Reading an arginine-rich site on a substrate-binding protein: a minibinder design record

The target here is an ABC transporter substrate-binding protein from Gammaproteobacteria, and the site poses a mixed chemical problem. Several arginines crowd the surface, so a binder needs negative charge, yet between them lie small oily patches that charge alone cannot cover. A good partner has to put acids and greasy side chains in the right places on one small face. All structures and outcomes below were computed, not measured, and whether any of these designs really binds is unknown.

Target sequence: MILKLRLAFFCIILASAGTSKASPDQVVKSFHQALLEAMQIGSLEGRKKIIRNAVTKHFHTDTIARISLGRNWRTLEPKEQASYITLMQELIVSTYVSRFDTFNNQKFSVLTQAAITSNRTRVKSLLNTESETVNLDYQLINHKENWLIYDIVANGVSDLSLKRSNYASLFTKGGLEAVKTDIRNTIIKNQDP

The binder is a 90-residue helical minibinder. Starting design: MIDLDDLSDNFSAEDLDSGAQDAVRERYGPAFQADWDRIIDLALEGDAEAARRFLSSPDFRRRWDSWFPPDSPFGQRLFSAFRDYIDDYG

On the target, the arginines are Arg66, Arg71, Arg74, Arg120, Arg122 and Arg164, and the oily patches include Ile67, Ile116, Ile141 and Tyr150. In the starting model, the binder's Asp17, Asp22, Asp41 and Asp88 formed salt bridges with Arg164, Arg122, Arg120 and Arg71 respectively. Leu44 and Tyr89 covered Ile67. Each step below changed two binder residues and was compared with the running best.

The first step was D41E+A43D, both in helix 3. The predicted effect was negative, and the starting design remained the running best. Asp41 had bridged the target's Arg120 and hydrogen-bonded to Thr117, while Ala43 only grazed Arg66. The pair gave no reliable modelled pose, so the new contacts cannot be read. Glutamate keeps the charge but is longer, and may have suited this spot less well. The share due to A43D is unknown.

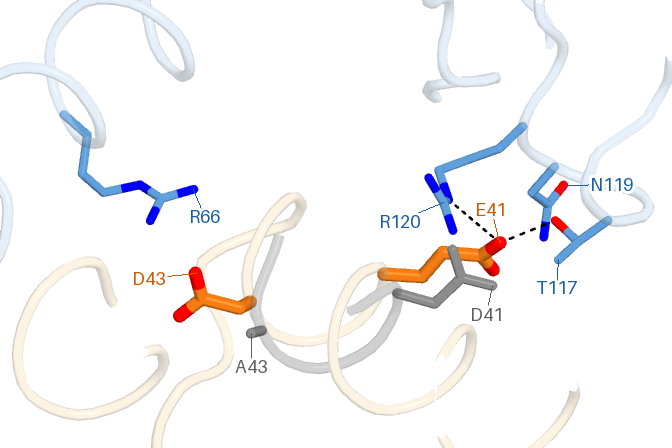
Close-up of D41E+A43D, with the old side chains in gray, the new ones in orange and the target's Arg66, Thr117, Asn119 and Arg120 in blue. Each close-up shows one of several predicted models, with close polar atoms joined by dashes; the text counts only contacts that most of the models share.

The next step moved to the C-terminal end with Y89I+G90K. It was predicted to be damaging, so it was not carried forward. Tyr89, in helix 6, had packed on the target's Ile67, Gly70 and Arg164, with its backbone hydrogen-bonded to Arg66. Gly90 lay lightly against Arg66 and Arg74. The model of the variant was too uncertain to show what replaced these contacts. Isoleucine is oily but has no aromatic ring, and Lys90 brought positive charge towards arginines; either could have contributed.

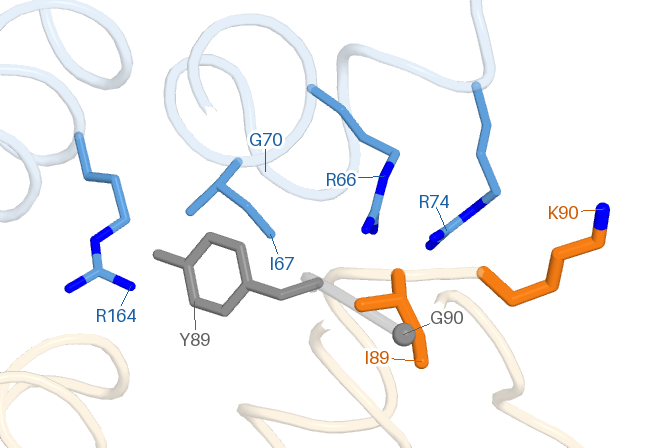
Close-up of Y89I+G90K, laid onto the earlier design's pose, with the target's Arg66, Ile67, Gly70, Arg74 and Arg164.

D22N+G46Q followed, in helix 2 and a loop. This pair was predicted to be tolerated, ranking about level with the running best, which stayed as it was. Asp22 lost its salt bridge with the target's Arg122, and Asn22 held no steady contact in its place. Gln46 packed on Arg66, which Gly46 had merely brushed. The new packing may have offset the lost charge pair, or neither may matter much; the paired test cannot say.

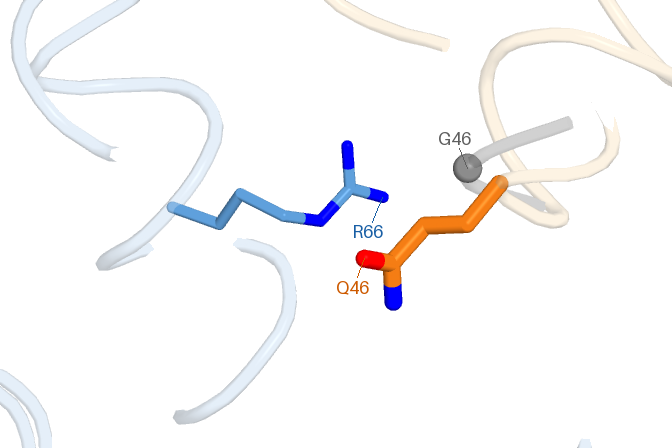
Close-up of G46Q beside the target's Arg66.

The next step, D41R+D88N, reversed one charge and removed another. The predicted effect was strongly negative, and the pair was dropped. Asp41 had paired with the target's Arg120, and Asp88, in helix 6, with Arg71. No trustworthy pose emerged for the variant. Arg41 would bring like charge to Arg120, and Asn88 cannot form a salt bridge, so lost attraction is a likely reason, though not one that can be divided between the two changes.

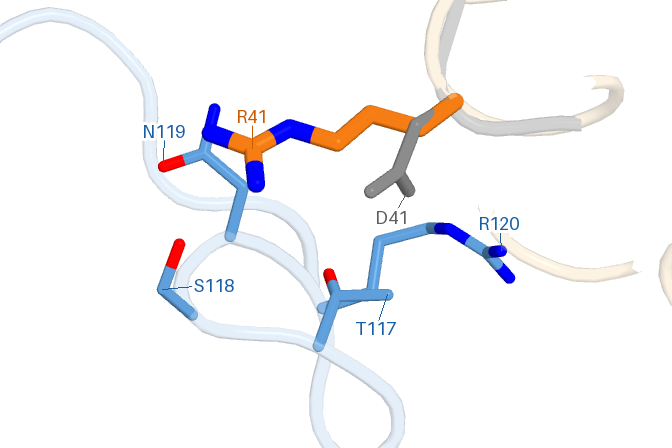
Close-up of D41R, laid onto the earlier design's pose, with the target's Thr117, Ser118, Asn119 and Arg120.

D88T+Y89L then altered two neighbours in helix 6. It was predicted to be damaging, and the running best was kept. Before the change, Asp88 bridged the target's Arg71 while Tyr89 covered Ile67, Gly70 and Arg164. The variant's placement was again unclear. Threonine has no charge to offer Arg71, and leucine lacks tyrosine's ring, so both losses may have counted.

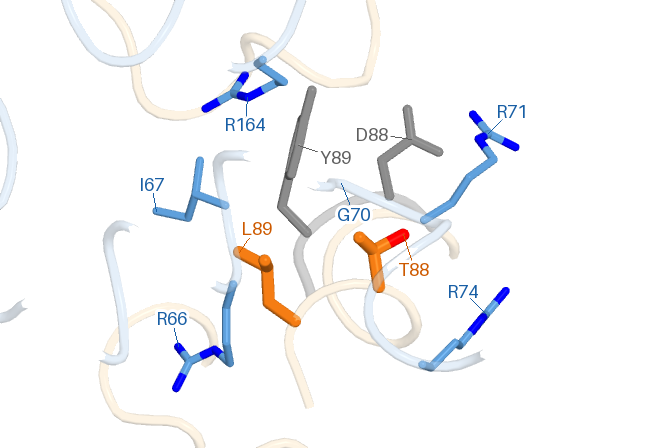
Close-up of D88T+Y89L with the target's Arg66, Ile67, Gly70, Arg71, Arg74 and Arg164.

Next came E14D+Y89W, in a loop and helix 6. Here too the predicted effect was negative, and neither change was retained. Glu14 had packed on the target's Arg164 and hydrogen-bonded to it through its backbone, close to where Tyr89 also touched that arginine. The model did not settle on a dependable pose. Tryptophan keeps an aromatic ring but is bulkier than tyrosine, and may not have fitted; the shorter Asp14 could equally be involved.

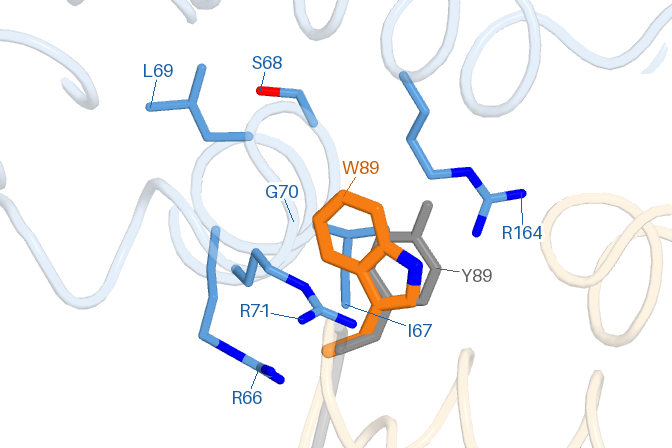
Close-up of Y89W, laid onto the earlier design's pose, with the target's Arg66, Ile67, Ser68, Leu69, Gly70, Arg71 and Arg164.

D87E+D88E lengthened two adjacent acids in helix 6. The pair was predicted to be advantageous and became the running best. Residue 87 kept its backbone hydrogen bond to the target's Arg74. Glu88 kept the salt bridge with Arg71 and added packing on Gly70 and Arg71, along with hydrogen bonds to Arg71 from both its backbone and its side chain. Glu45 lost its hydrogen bond to Asn119. The longer acid at 88 probably reached Arg71 more fully, but the two changes were not tested apart.

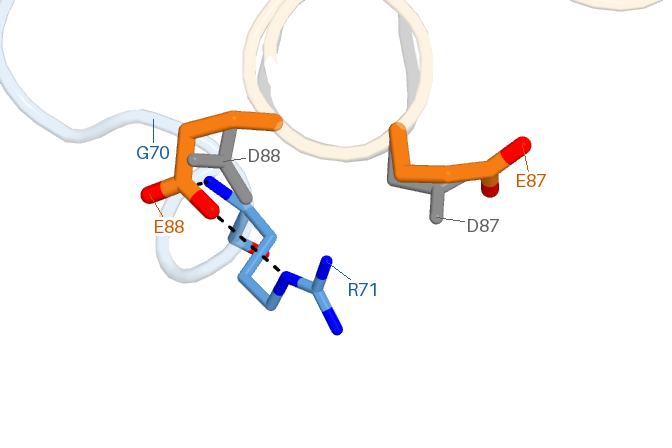
Close-up of D87E+D88E with the target's Gly70 and Arg71.

From this new base, the next step was Y85F+Y89D, both in helix 6. The predicted effect was negative, and the running best was unchanged. Phe85 packed on the target's Arg164, and Asp89 gained a salt bridge with Arg66, but Tyr89's cover over Ile67, Gly70 and Arg164 was gone. Elsewhere, Asp37 gained a salt bridge with Arg120, while Glu14 and Asp17 lost their contacts with Arg164. One plausible reading is that the new charge pair did not repay the lost packing of the large ring.

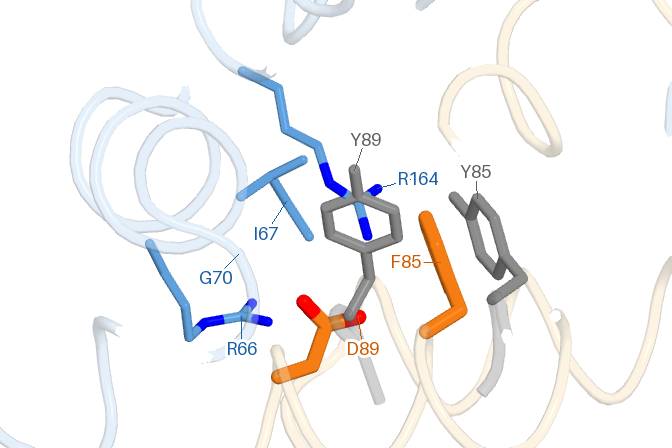
Close-up of Y85F+Y89D with the target's Arg66, Ile67, Gly70 and Arg164.

D37L+Y89F paired a change in helix 3 with one in helix 6. It was predicted to be severely damaging and was set aside. Phe89 kept the backbone hydrogen bond to the target's Arg66 and the packing on Ile67 and Arg164, losing only Gly70. Leu37 packed on Thr117, whereas Asp37 had packed on Ile116 and hydrogen-bonded to Arg120 through its backbone. Asp17 also lost its contacts with Gln139 and Arg164. Losing a negative charge near Arg120 may have hurt, although the missing tyrosine hydroxyl cannot be excluded.

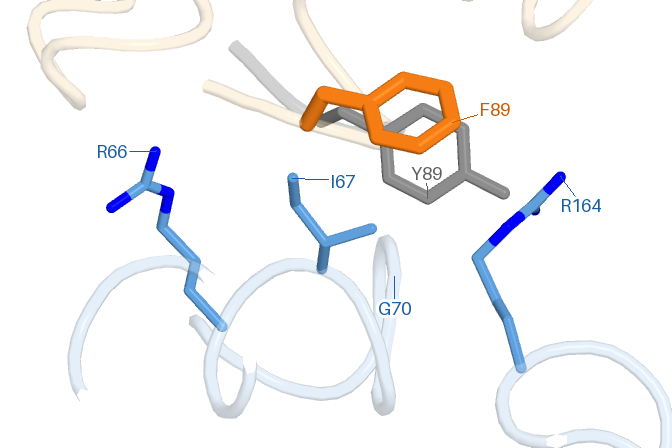
Close-up of Y89F with the target's Arg66, Ile67, Gly70 and Arg164.

The next step, E14D+D41N, returned to the loop and helix 3. The predicted effect was strongly negative, so the running best stood. Asp14 only skimmed the target's Arg164, without the backbone hydrogen bonds Glu14 had made there and to Ser161. Asn41 sat loosely near Thr117, Asn119 and Arg120, with the former salt bridge and hydrogen bond gone. Asparagine is close to aspartate in size but uncharged, so the lost charge is a likely part of the cause. Asp22 also lost its salt bridge with Arg122.

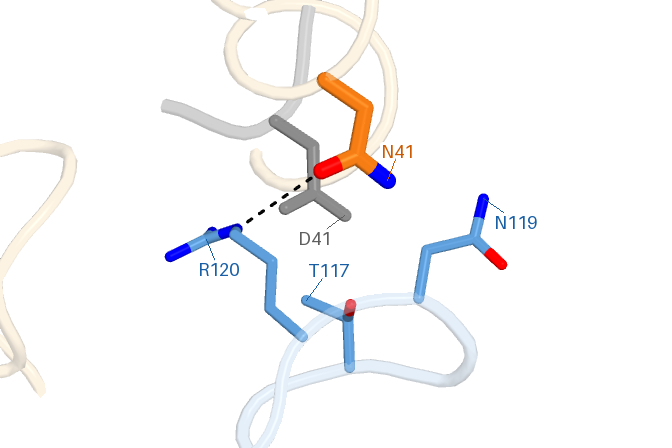
Close-up of D41N with the target's Thr117, Asn119 and Arg120.

R27A+D47N changed two residues with no steady contact to the target, one in helix 2 and one in a loop. The pair was predicted to be advantageous and was carried forward as the new running best. Neither Ala27 nor Asn47 gained a steady contact, so the interface does not explain the improvement, and the two changes cannot be separated.

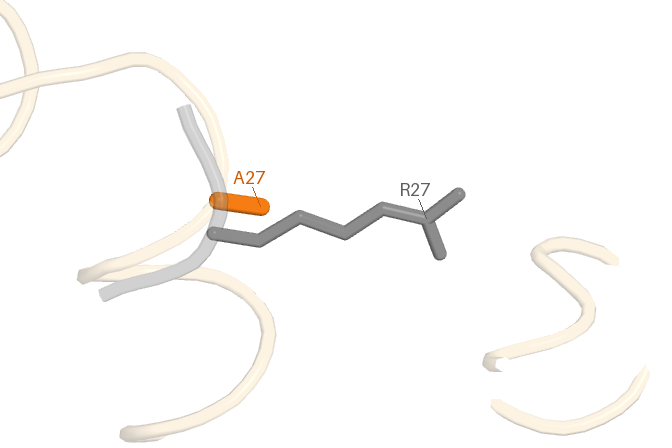
Close-up of R27A, with no target residue close enough to be drawn.

E14D+D37S came next. This combination was predicted to be severely damaging and went no further. Asp14 did form a salt bridge with the target's Arg164, but Ser37 made only faint contact with Ile116, Thr117 and Arg120. Asp17 lost its contacts with Gln139 and Arg164, and Leu44 no longer packed on Ile67. Serine is small and uncharged, so it may have served poorly beside Arg120, yet the share of E14D remains open.

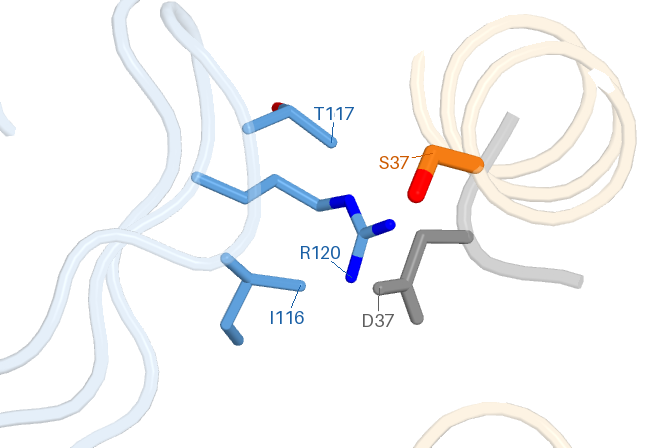
Close-up of D37S with the target's Ile116, Thr117 and Arg120.

In L44V+E87L, one change trimmed an oily side chain in helix 3 and the other replaced an acid in helix 6. The predicted effect was negative, and the running best held. Val44 kept its backbone hydrogen bond to the target's Arg66 and its packing on Arg120 and Tyr150, and touched Ile141, but lost Ile67. Leu87 packed on Arg71 and kept the backbone hydrogen bond to Arg74. Valine's smaller size and the loss of negative charge at 87 are both reasonable suspects.

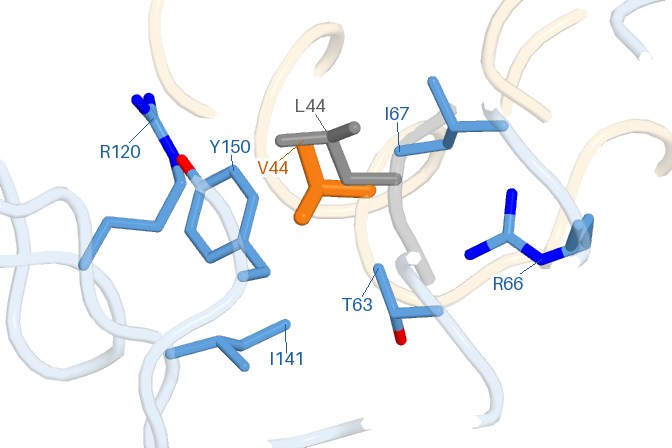
Close-up of L44V with the target's Thr63, Arg66, Ile67, Arg120, Ile141 and Tyr150.

The following step was E14D+D37A. It was predicted to be severely damaging, and both residues stayed as they had been. Glu14 and Asp37 had held backbone hydrogen bonds to the target's Arg164 and Arg120, and Asp37 had packed on Ile116. The variant's pose was too doubtful to compare. Alanine removes the charge at 37, which may have weakened the fit to this basic surface, but E14D was again present.

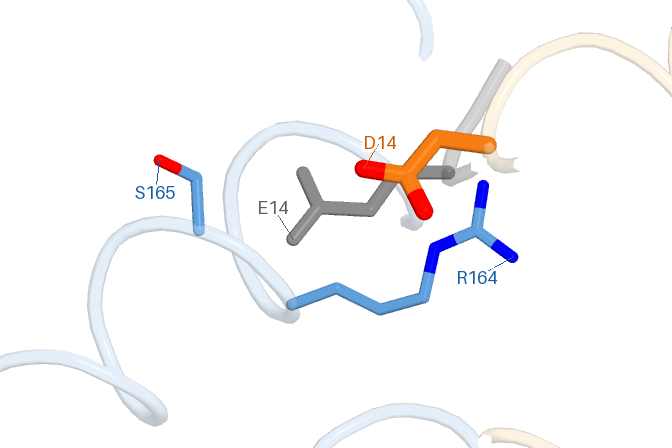
Close-up of E14D with the target's Arg164 and Ser165.

A23P+W67Y altered helix 2 and helix 5, at positions without steady target contact. The predicted effect was positive, and the pair entered the running best. Pro23 and Tyr67 made no steady contact either, so nothing at the interface accounts for the gain, and it cannot be assigned to one change.

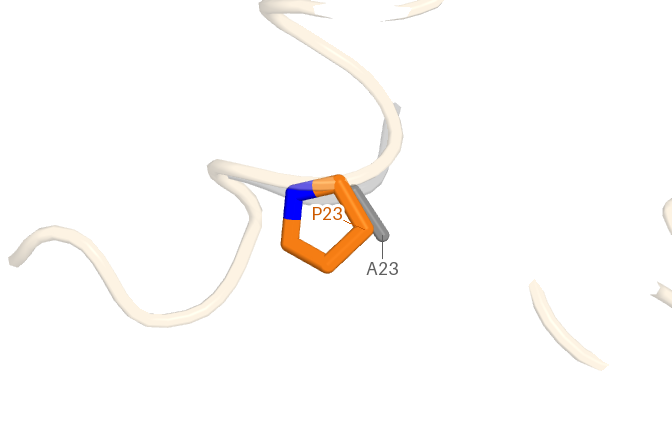
Close-up of A23P, with no target residue close enough to be drawn.

That design was the overall best, predicted to be far better than the start. It carried D87E+D88E, R27A+D47N and A23P+W67Y.

Final design: MIDLDDLSDNFSAEDLDSGAQDPVREAYGPAFQADWDRIIDLALEGNAEAARRFLSSPDFRRRWDSYFPPDSPFGQRLFSAFRDYIEEYG

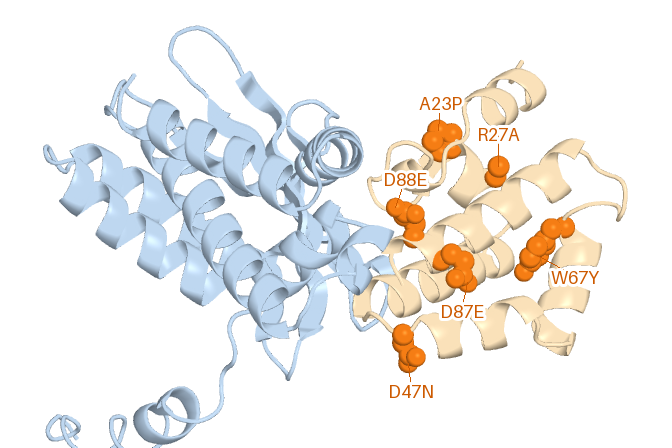
The whole final complex, with the target in pale blue, the binder in pale orange and the side chains that differ from the start as orange spheres.

Taken together, the predictions favor a binder that sets acids against this target's arginines and keeps two oily anchors between them. Position 41 carries the contact with Arg120 and Thr117, and aspartate is favored: the longer, the neutral and the positive replacements all fared worse, though always alongside another change. Aspartate is also favored at 37, where leucine, serine and alanine all came with large predicted losses, again never alone. At 88, a glutamate facing Arg71 looks best, while uncharged residues there appeared only in losing pairs. Glutamate at 87 is reasonable, with less certainty.

Position 89 favors tyrosine. Oily, larger aromatic and acidic substitutes all did worse, and so did phenylalanine, though its partner change may bear the blame. Leucine suits 44, where it reaches Ile67. Glutamate is the safer choice at 14, since aspartate featured in four losing pairs, but it was never tested alone. The salt bridge from 22 to Arg122 seems less critical, as its loss was tolerated in company with G46Q.

What to avoid, on these predictions, is positive charge facing the arginines, or giving up acids that already pair with them. Residues away from the interface deserve attention too: two of the predicted gains came from such positions, for reasons the contacts do not reveal.